Redesigning a nanobody against archaeal translation initiation factor 1A 1

The target, archaeal translation initiation factor 1A 1 (possibly one domain of it): MTLADLKKPTSRATPSTEETFTRVRTPRRENNEILATVESLLGANRLRLRCMDGVVRMGRIPGSMKKKTWIREGDVVIVVPWEFQNEKADVIWKYTRPQVDWLERKGYLKG

The starting nanobody: QVQLQESGGGLVQAGGSLRLSCAVSGITFSNAFMYWYRQAPGKQRELVAIIASNGQIIYADSAKGRFTISRDNTKNTVYLQMDNLKPEDTAVYYCNAFLFIRDYWGQGTQVTVSS

A model of the two together, with the target as the first chain:
């Protein structure tokens, strides 16, 4: 019997799941993820983004994220540029204000 | 201390040209996204042009073909060359720098275009 066989149905109650809520996600370079700030809202789930790589992009908010997440000007997000249209990107994550403070303290927001 | 200092404004006749400068100190200029905005009396401040830290340029429709934004990272300065000026270009022109999550504004320089 493997650990996976025992843990899947019963492990949900441990306080250790709090670690995912306190750990600040950082962009994963292997997934082409980039930090950006929201410069302006363009309507129709579109944003103008200031990306950490020095590029201004048009961002798209996916529908699942739109229903759960309110994105505003000045927010810090993780985006993934489109493969064949580098001037466009998908938003995949939005940071809370305490998380942005953490990112700044750790040097991730040195533009 | 961060400072943005615009210069080069003034009075010019329609059809004329002006070159605005904005000297920036107190930030890592090469990483900053630089903007020109303008505000005419009784109107909202509007974007004129963007030059991103990598040199990418975006113009507002009102500026396309007549205005040129540029930057010189060795002098920590952004420029706005304004040609074929029209009376409707009369406004206070503001330099704006955005270093990722922090933005900084200059005091503005008046441009007045007489007919």
């Amino acid at each position: 019997m493997t650990l996976a066989d025992l843990k899947k149905p019963t492990s949900r109650a441990t306080p250790s799941t709090e670690e995912t809520f306190t750990r600040v996600r950082t962009p994963r370079r292997e997934n082409n993820e980039i930090l950006a700030t929201v410069e302006s809202l363009l309507g129709a789930n579109r944003l103008r983004l200031r990306c950490m790589d020095g590029v201004v992009r048009m961002g798209r908010i996916p529908g699942s994220m739109k229903k759960k997440t309110w994105i505003r000007e000045g927010d810090v997000v993780i985006v993934v540029p489109w493969e064949f249209q580098n001037e466009k990107a998908d938003v995949i994550w939005k940071y809370t204000r305490p998380q942005v403070d953490w990112l700044e303290r750790k040097g991730y927001l040195k533009g | 201390q961060v400072q943005l200092q615009e210069s080069g404004g003034g009075l010019v006749q329609a059809g004329g040209s002006l070159r605005l400068s904005c000297a920036v100190s107190g930030i890592t200029f090469s990483n900053a996204f630089m903007y020109w905005y303008r505000q005419a009396p009784g109107k909202q401040r509007e974007l004129v042009a963007i030059i991103a830290s990598n040199g990418q340029i975006i113009y507002a429709d009102s500026a396309k073909g007549r205005f040129t934004i540029s930057r010189d990272n060795t002098k920590n300065t952004v420029y706005l060359q304004m040609d074929n000026l029209k009376p409707e270009d009369t406004a206070v022109y503001y330099c704006n720098a955005f270093l990722f999550i922090r933005d900084y504004w200059g005091q503005g320089t008046q441009v007045t275009v007489s007919s």

The site spans target strands bearing L35 to E39, R48 to C51 and G54 to V56, a helix bearing V100 and E104, and loop residues including M52, L109 and G111. All structures and binding effects here are computed, and none has been measured. Numbering is sequential along each chain, not by an antibody scheme. Below, residues are the nanobody's unless assigned to the target, and each variant is built from and compared with the best design so far.

1. Q: Y35 in CDR1 hydrogen-bonds to target E39 and R50. Is Y35→R predicted to be an improvement? A: No, a large step backward, with no reliable bound structure. Arginine could suit the glutamate, but target R50 probably repels it.

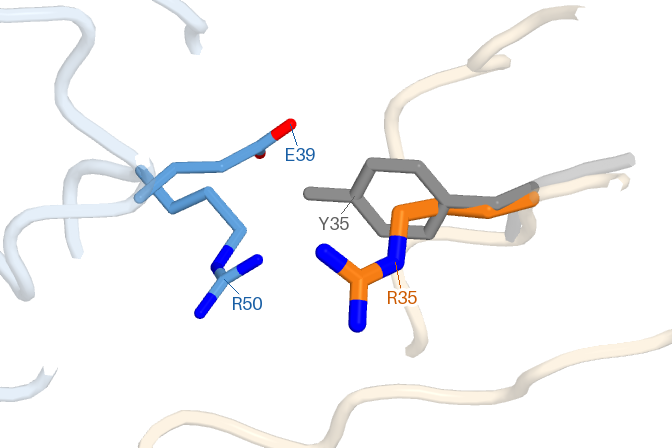
Y35→R beside target E39 and R50, with the old side chain gray, the new orange and the target blue. Dashes in these pictures mark polar contacts in a single prediction; the text counts only contacts that most of the models share.

2. Q: In CDR3, L99 grazes target G111, while F100 lies against target L35, A36, T37, M52 and L109. What do L99→V and F100→E do to predicted affinity? A: They lower it sharply. Burying a charge in that largely nonpolar patch is a likely cost, though neither change is isolated.

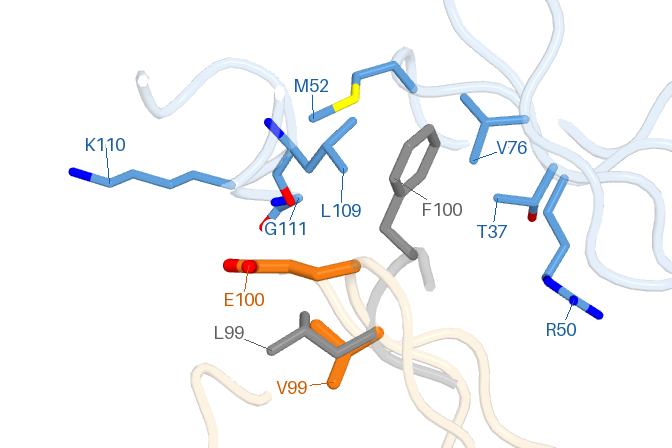
L99→V and F100→E laid onto the earlier pose, near target T37, M52, L109 and G111.

3. Q: F33 in CDR1 covers target R50, G54, V55 and V56, and F98 in CDR3 meets the same arginine. Do F33→Y and F98→W favour or disfavour binding? A: The pair strongly disfavours predicted binding. Both add bulk, so either might crowd the site.

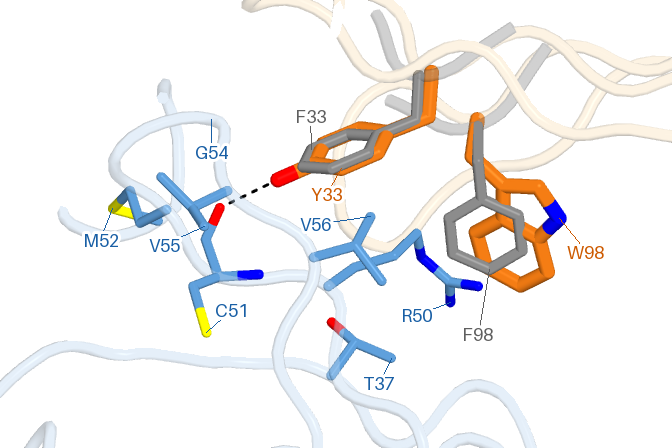
F33→Y and F98→W around target R50, G54, V55 and V56.

4. Q: I101 in CDR3 rests on target V100, E104 and L109. Does I101→P help or hurt? A: It hurts modelled binding badly. Proline probably constrains the loop and reaches less of the target helix.

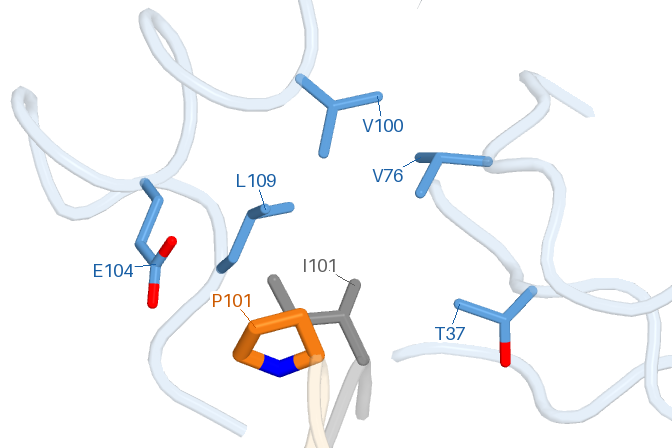
I101→P laid onto the earlier pose, near target V100, E104 and L109.

5. Q: F33 and Y35 both contact target R50, and Y35 also bonds to target E39. Should we expect F33→P with Y35→K to improve binding? A: No, the prediction is much worse. Losing both rings while adding positive charge near an arginine may be responsible.

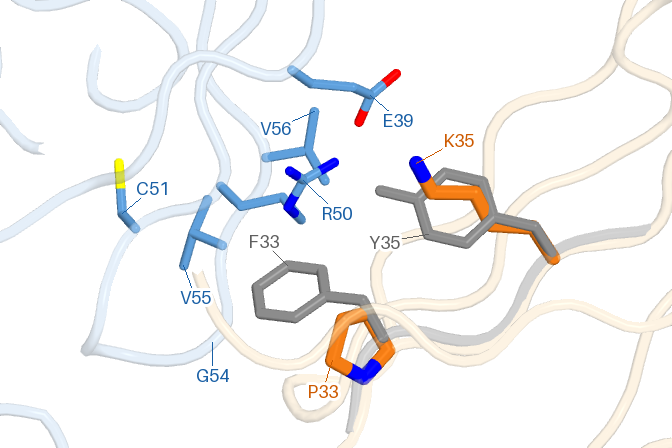
F33→P and Y35→K laid onto the earlier pose, near target E39, R50 and V56.

6. Q: I50 in CDR2 only brushes target E39 and R48. What does I50→A do to affinity? A: Predicted affinity falls steeply. Such light contacts do not explain this; perhaps isoleucine supports neighbouring binder side chains.

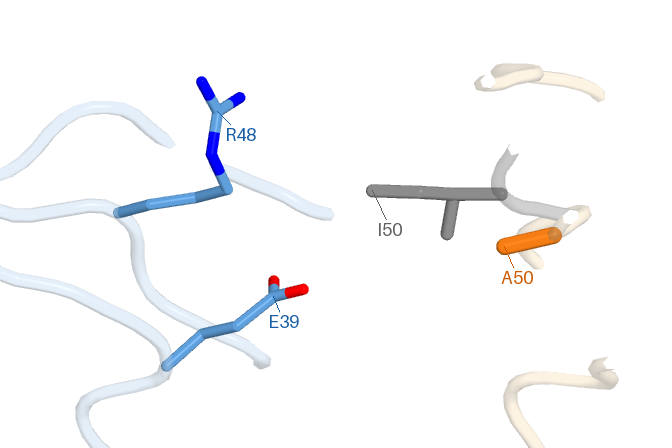
I50→A beside target E39 and R48.

7. Q: F98 leans on target R50, and F100 covers the patch around target A36 and M52. Do F98→L and F100→M favour binding? A: They heavily disfavour it in the model. Leucine may cover the arginine less well than a ring, but this variant cannot separate the changes.

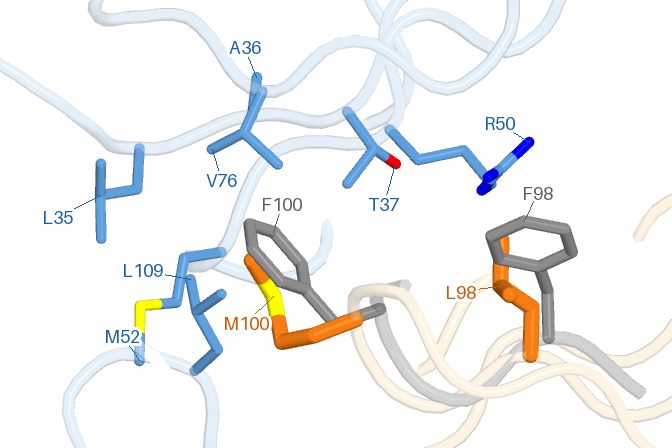
F98→L and F100→M near target A36, R50 and M52.

8. Q: Y35 bridges target E39 and R50, and I58 in CDR2 touches target V56. Do Y35→D and I58→A help or hurt? A: They hurt predicted binding greatly. Aspartate may repel the glutamate, and alanine may fall short of the valine.

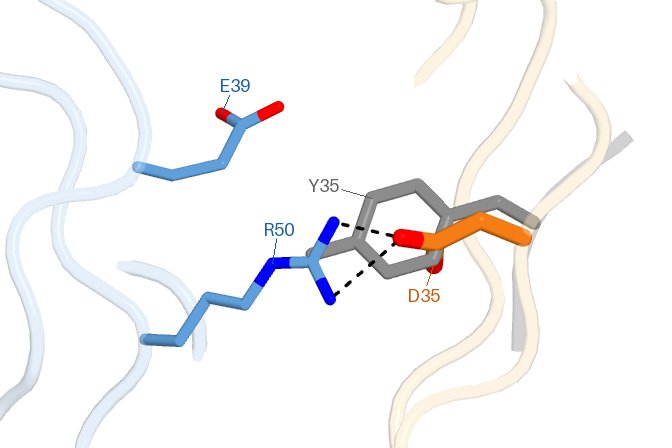
Y35→D beside target E39 and R50.

9. Q: N54 in CDR2 touches target G54 and V55, with a backbone hydrogen bond to the glycine; F100 reaches target L35, A36, T37, M52 and L109. Is N54→I with F100→M an improvement? A: Yes, a predicted improvement, and both carry forward. I54 lies against the same two residues. M100 keeps a backbone hydrogen bond to target T37 but packs only against target A36 and M52, and F33 slips off target V55. Isoleucine may suit the valine, or flexible methionine may fit better; neither can take the credit alone.

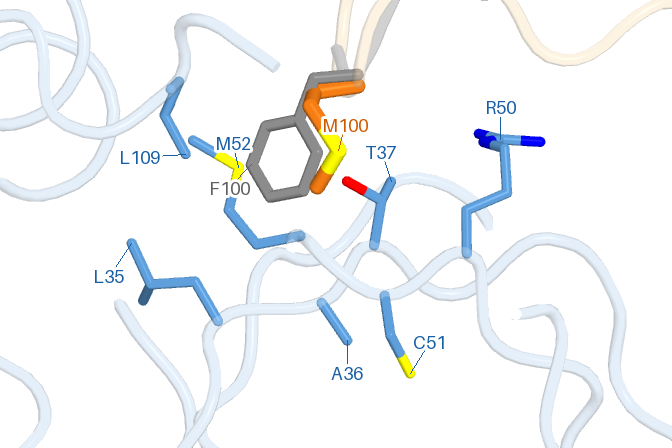
F100→M near target L35, A36, T37, M52 and L109.

10. Q: F33 now touches target R50, G54 and V56, and Q56 in CDR2 hydrogen-bonds to the backbone of target V56. What do F33→I and Q56→L do to affinity? A: Computed affinity drops sharply. The lost ring, the lost polar group or both could be the cause.

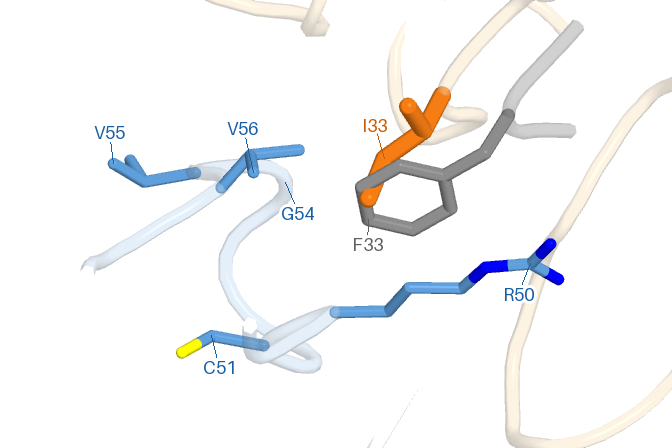
F33→I near target R50, G54 and V56.

11. Q: Q56 both touches target V56 and bonds to its backbone. Does Q56→L alone favour binding? A: It strongly disfavours predicted binding. Leucine is similar in size, but its side chain cannot hydrogen-bond, which suggests that the bond matters.

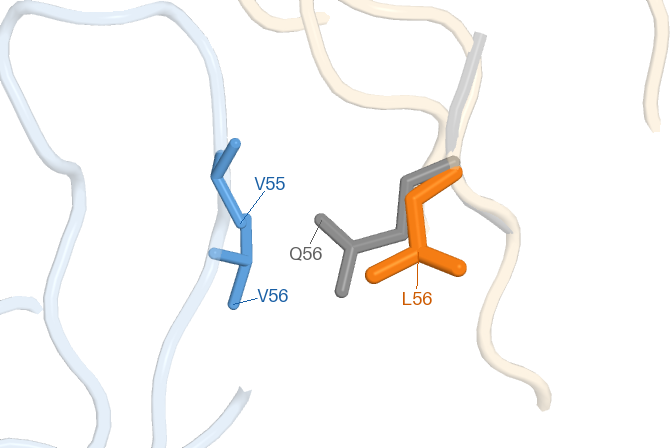
Q56→L laid onto the earlier pose, beside target V55 and V56.

12. Q: F33 sits against target R50, G54 and V56. Does F33→W help or hurt? A: It hurts modelled binding severely. Aromatic character alone seems insufficient, and the larger ring may not fit.

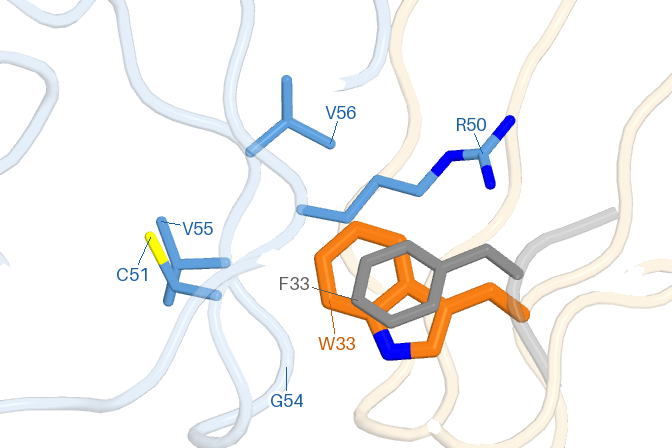
F33→W near target R50, G54 and V56.

13. Q: Y35 still bonds to target E39 and R50. With I54 and M100 present, is Y35→R an improvement? A: No, it is again a large predicted setback. The likely repulsion from target R50 remains.

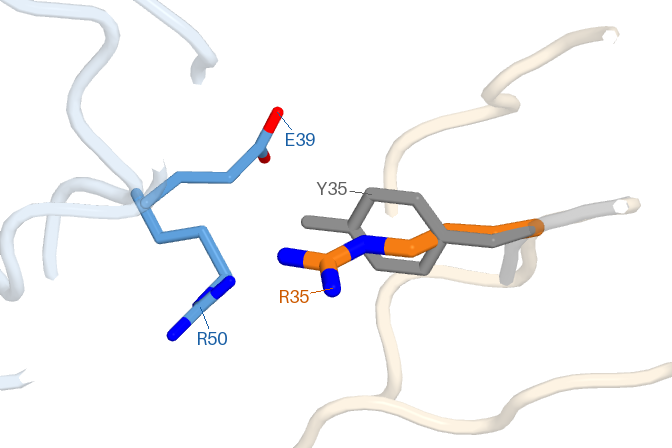
Y35→R laid onto the earlier pose, beside target E39 and R50.

14. Q: Return to F33, lying on target R50, G54 and V56. What does F33→M do to affinity? A: It greatly lowers the predicted affinity. A flexible nonpolar chain apparently cannot replace a flat ring of this size.

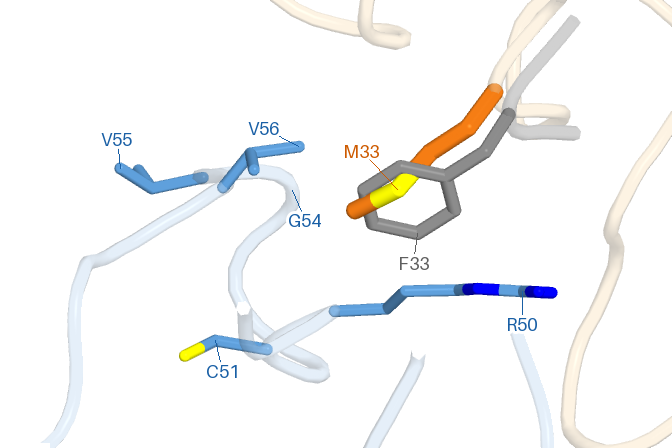
F33→M near target R50, G54 and V56.

15. Q: I101 currently contacts target E104 and L109. Does I101→V favour or disfavour binding? A: It strongly disfavours computed binding, leaving no dependable bound structure. Valine is just one carbon smaller, so reach probably matters here.

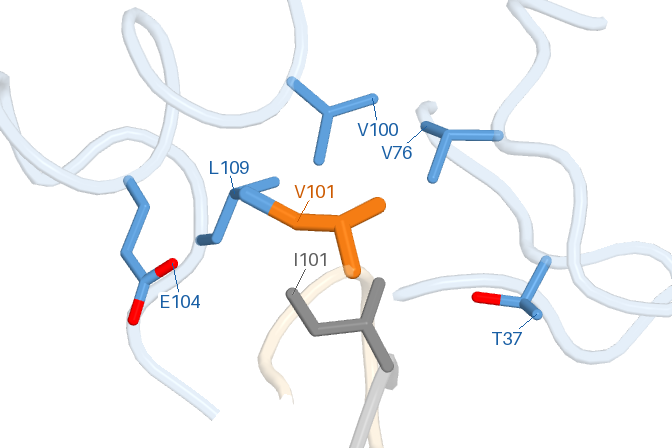
I101→V near target V100, E104 and L109.

16. Q: D103 in CDR3 has no lasting contact with the target. Does D103→S help or hurt? A: It helps predicted binding and is kept. Serine makes no lasting contact either, but F33 regains target V55 and M100 reaches target L109. The effect seems indirect, perhaps through loop shape or the removal of negative charge.

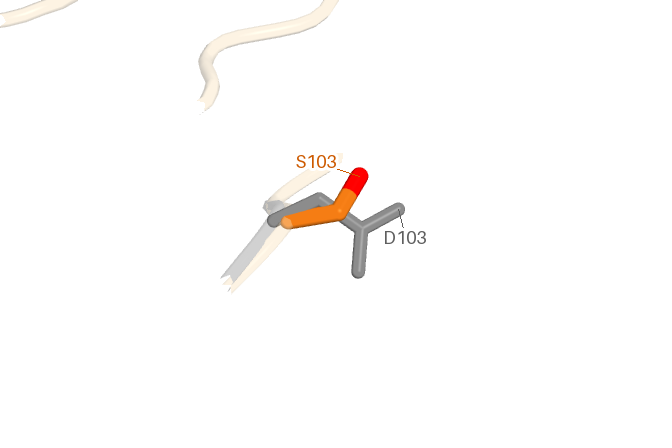
D103→S, with no target residue close enough to draw.

17. Q: F98 rests against target R50. Is F98→W predicted to be an improvement? A: Yes, and it carries forward. W98 stays on the arginine, although M100 loses target L109. The broader ring may offer a better cation–π surface. This casts suspicion on F33→Y in variant 3, though the background differed.

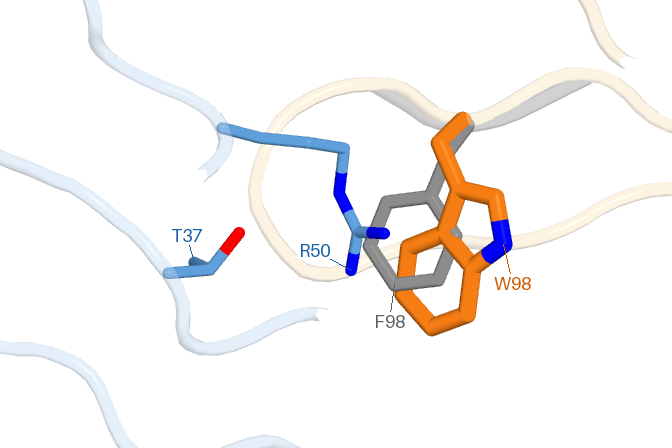
F98→W beside target T37 and R50.

18. Q: I54 touches target G54 and V55 and, in the current model, shares a backbone hydrogen bond with the glycine. What does I54→P do to affinity? A: Predicted affinity falls sharply. P54 holds no stable contact, N31 in CDR1 loses target G111, and F33 loses target V55. Proline lacks a backbone NH and restricts the turn, either of which could dislodge the loop.

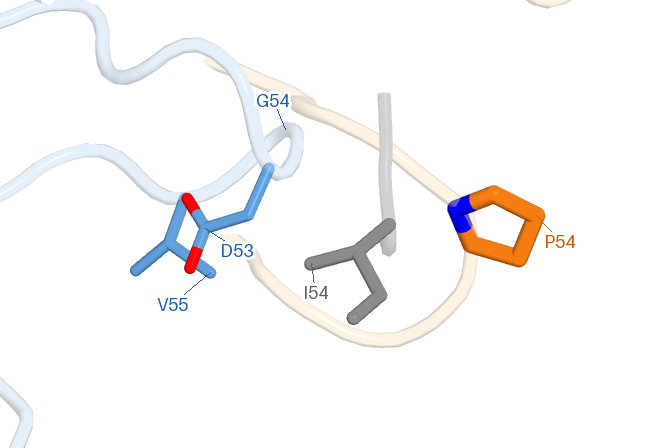
I54→P beside target D53, G54 and V55.

The best design overall is variant 17, which carries N54→I, F98→W, F100→M and D103→S. It has a confidently modelled interface and is predicted to bind far better than the start.

Its sequence: QVQLQESGGGLVQAGGSLRLSCAVSGITFSNAFMYWYRQAPGKQRELVAIIASIGQIIYADSAKGRFTISRDNTKNTVYLQMDNLKPEDTAVYYCNAWLMIRSYWGQGTQVTVSS

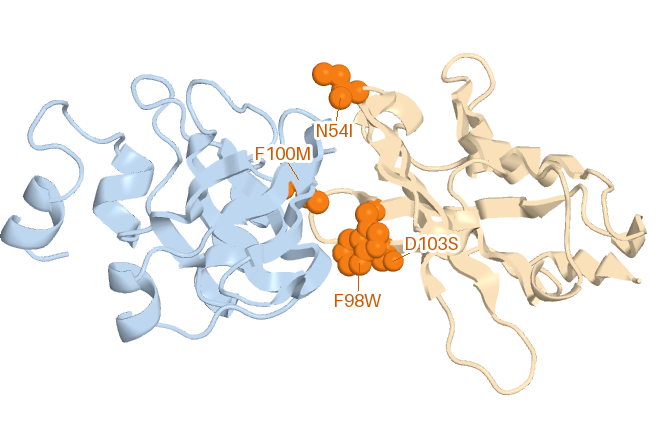
The final complex, with the target pale blue, the binder pale orange and the changed side chains as orange spheres.

What does this target want? The predictions favour aromatic side chains around target R50: phenylalanine at binder position 33, tryptophan at 98, and a tyrosine at 35 that also hydrogen-bonds to target E39. Along target G54 to V56, they favour a hydrogen-bonding glutamine at 56 and a residue at 54, such as isoleucine, that allows backbone pairing. In CDR3, they favour a nonpolar side chain at 100, isoleucine at 101 against the target helix, and serine over aspartate at 103. R102 forms a salt bridge with target E104, but its importance is untested.

The predictions argue against arginine at 35, tryptophan or methionine at 33, leucine at 56, proline at 54 or 101, and trimming I50 or I101. Charge at 100 also looks unfavourable, though it appears only alongside another change.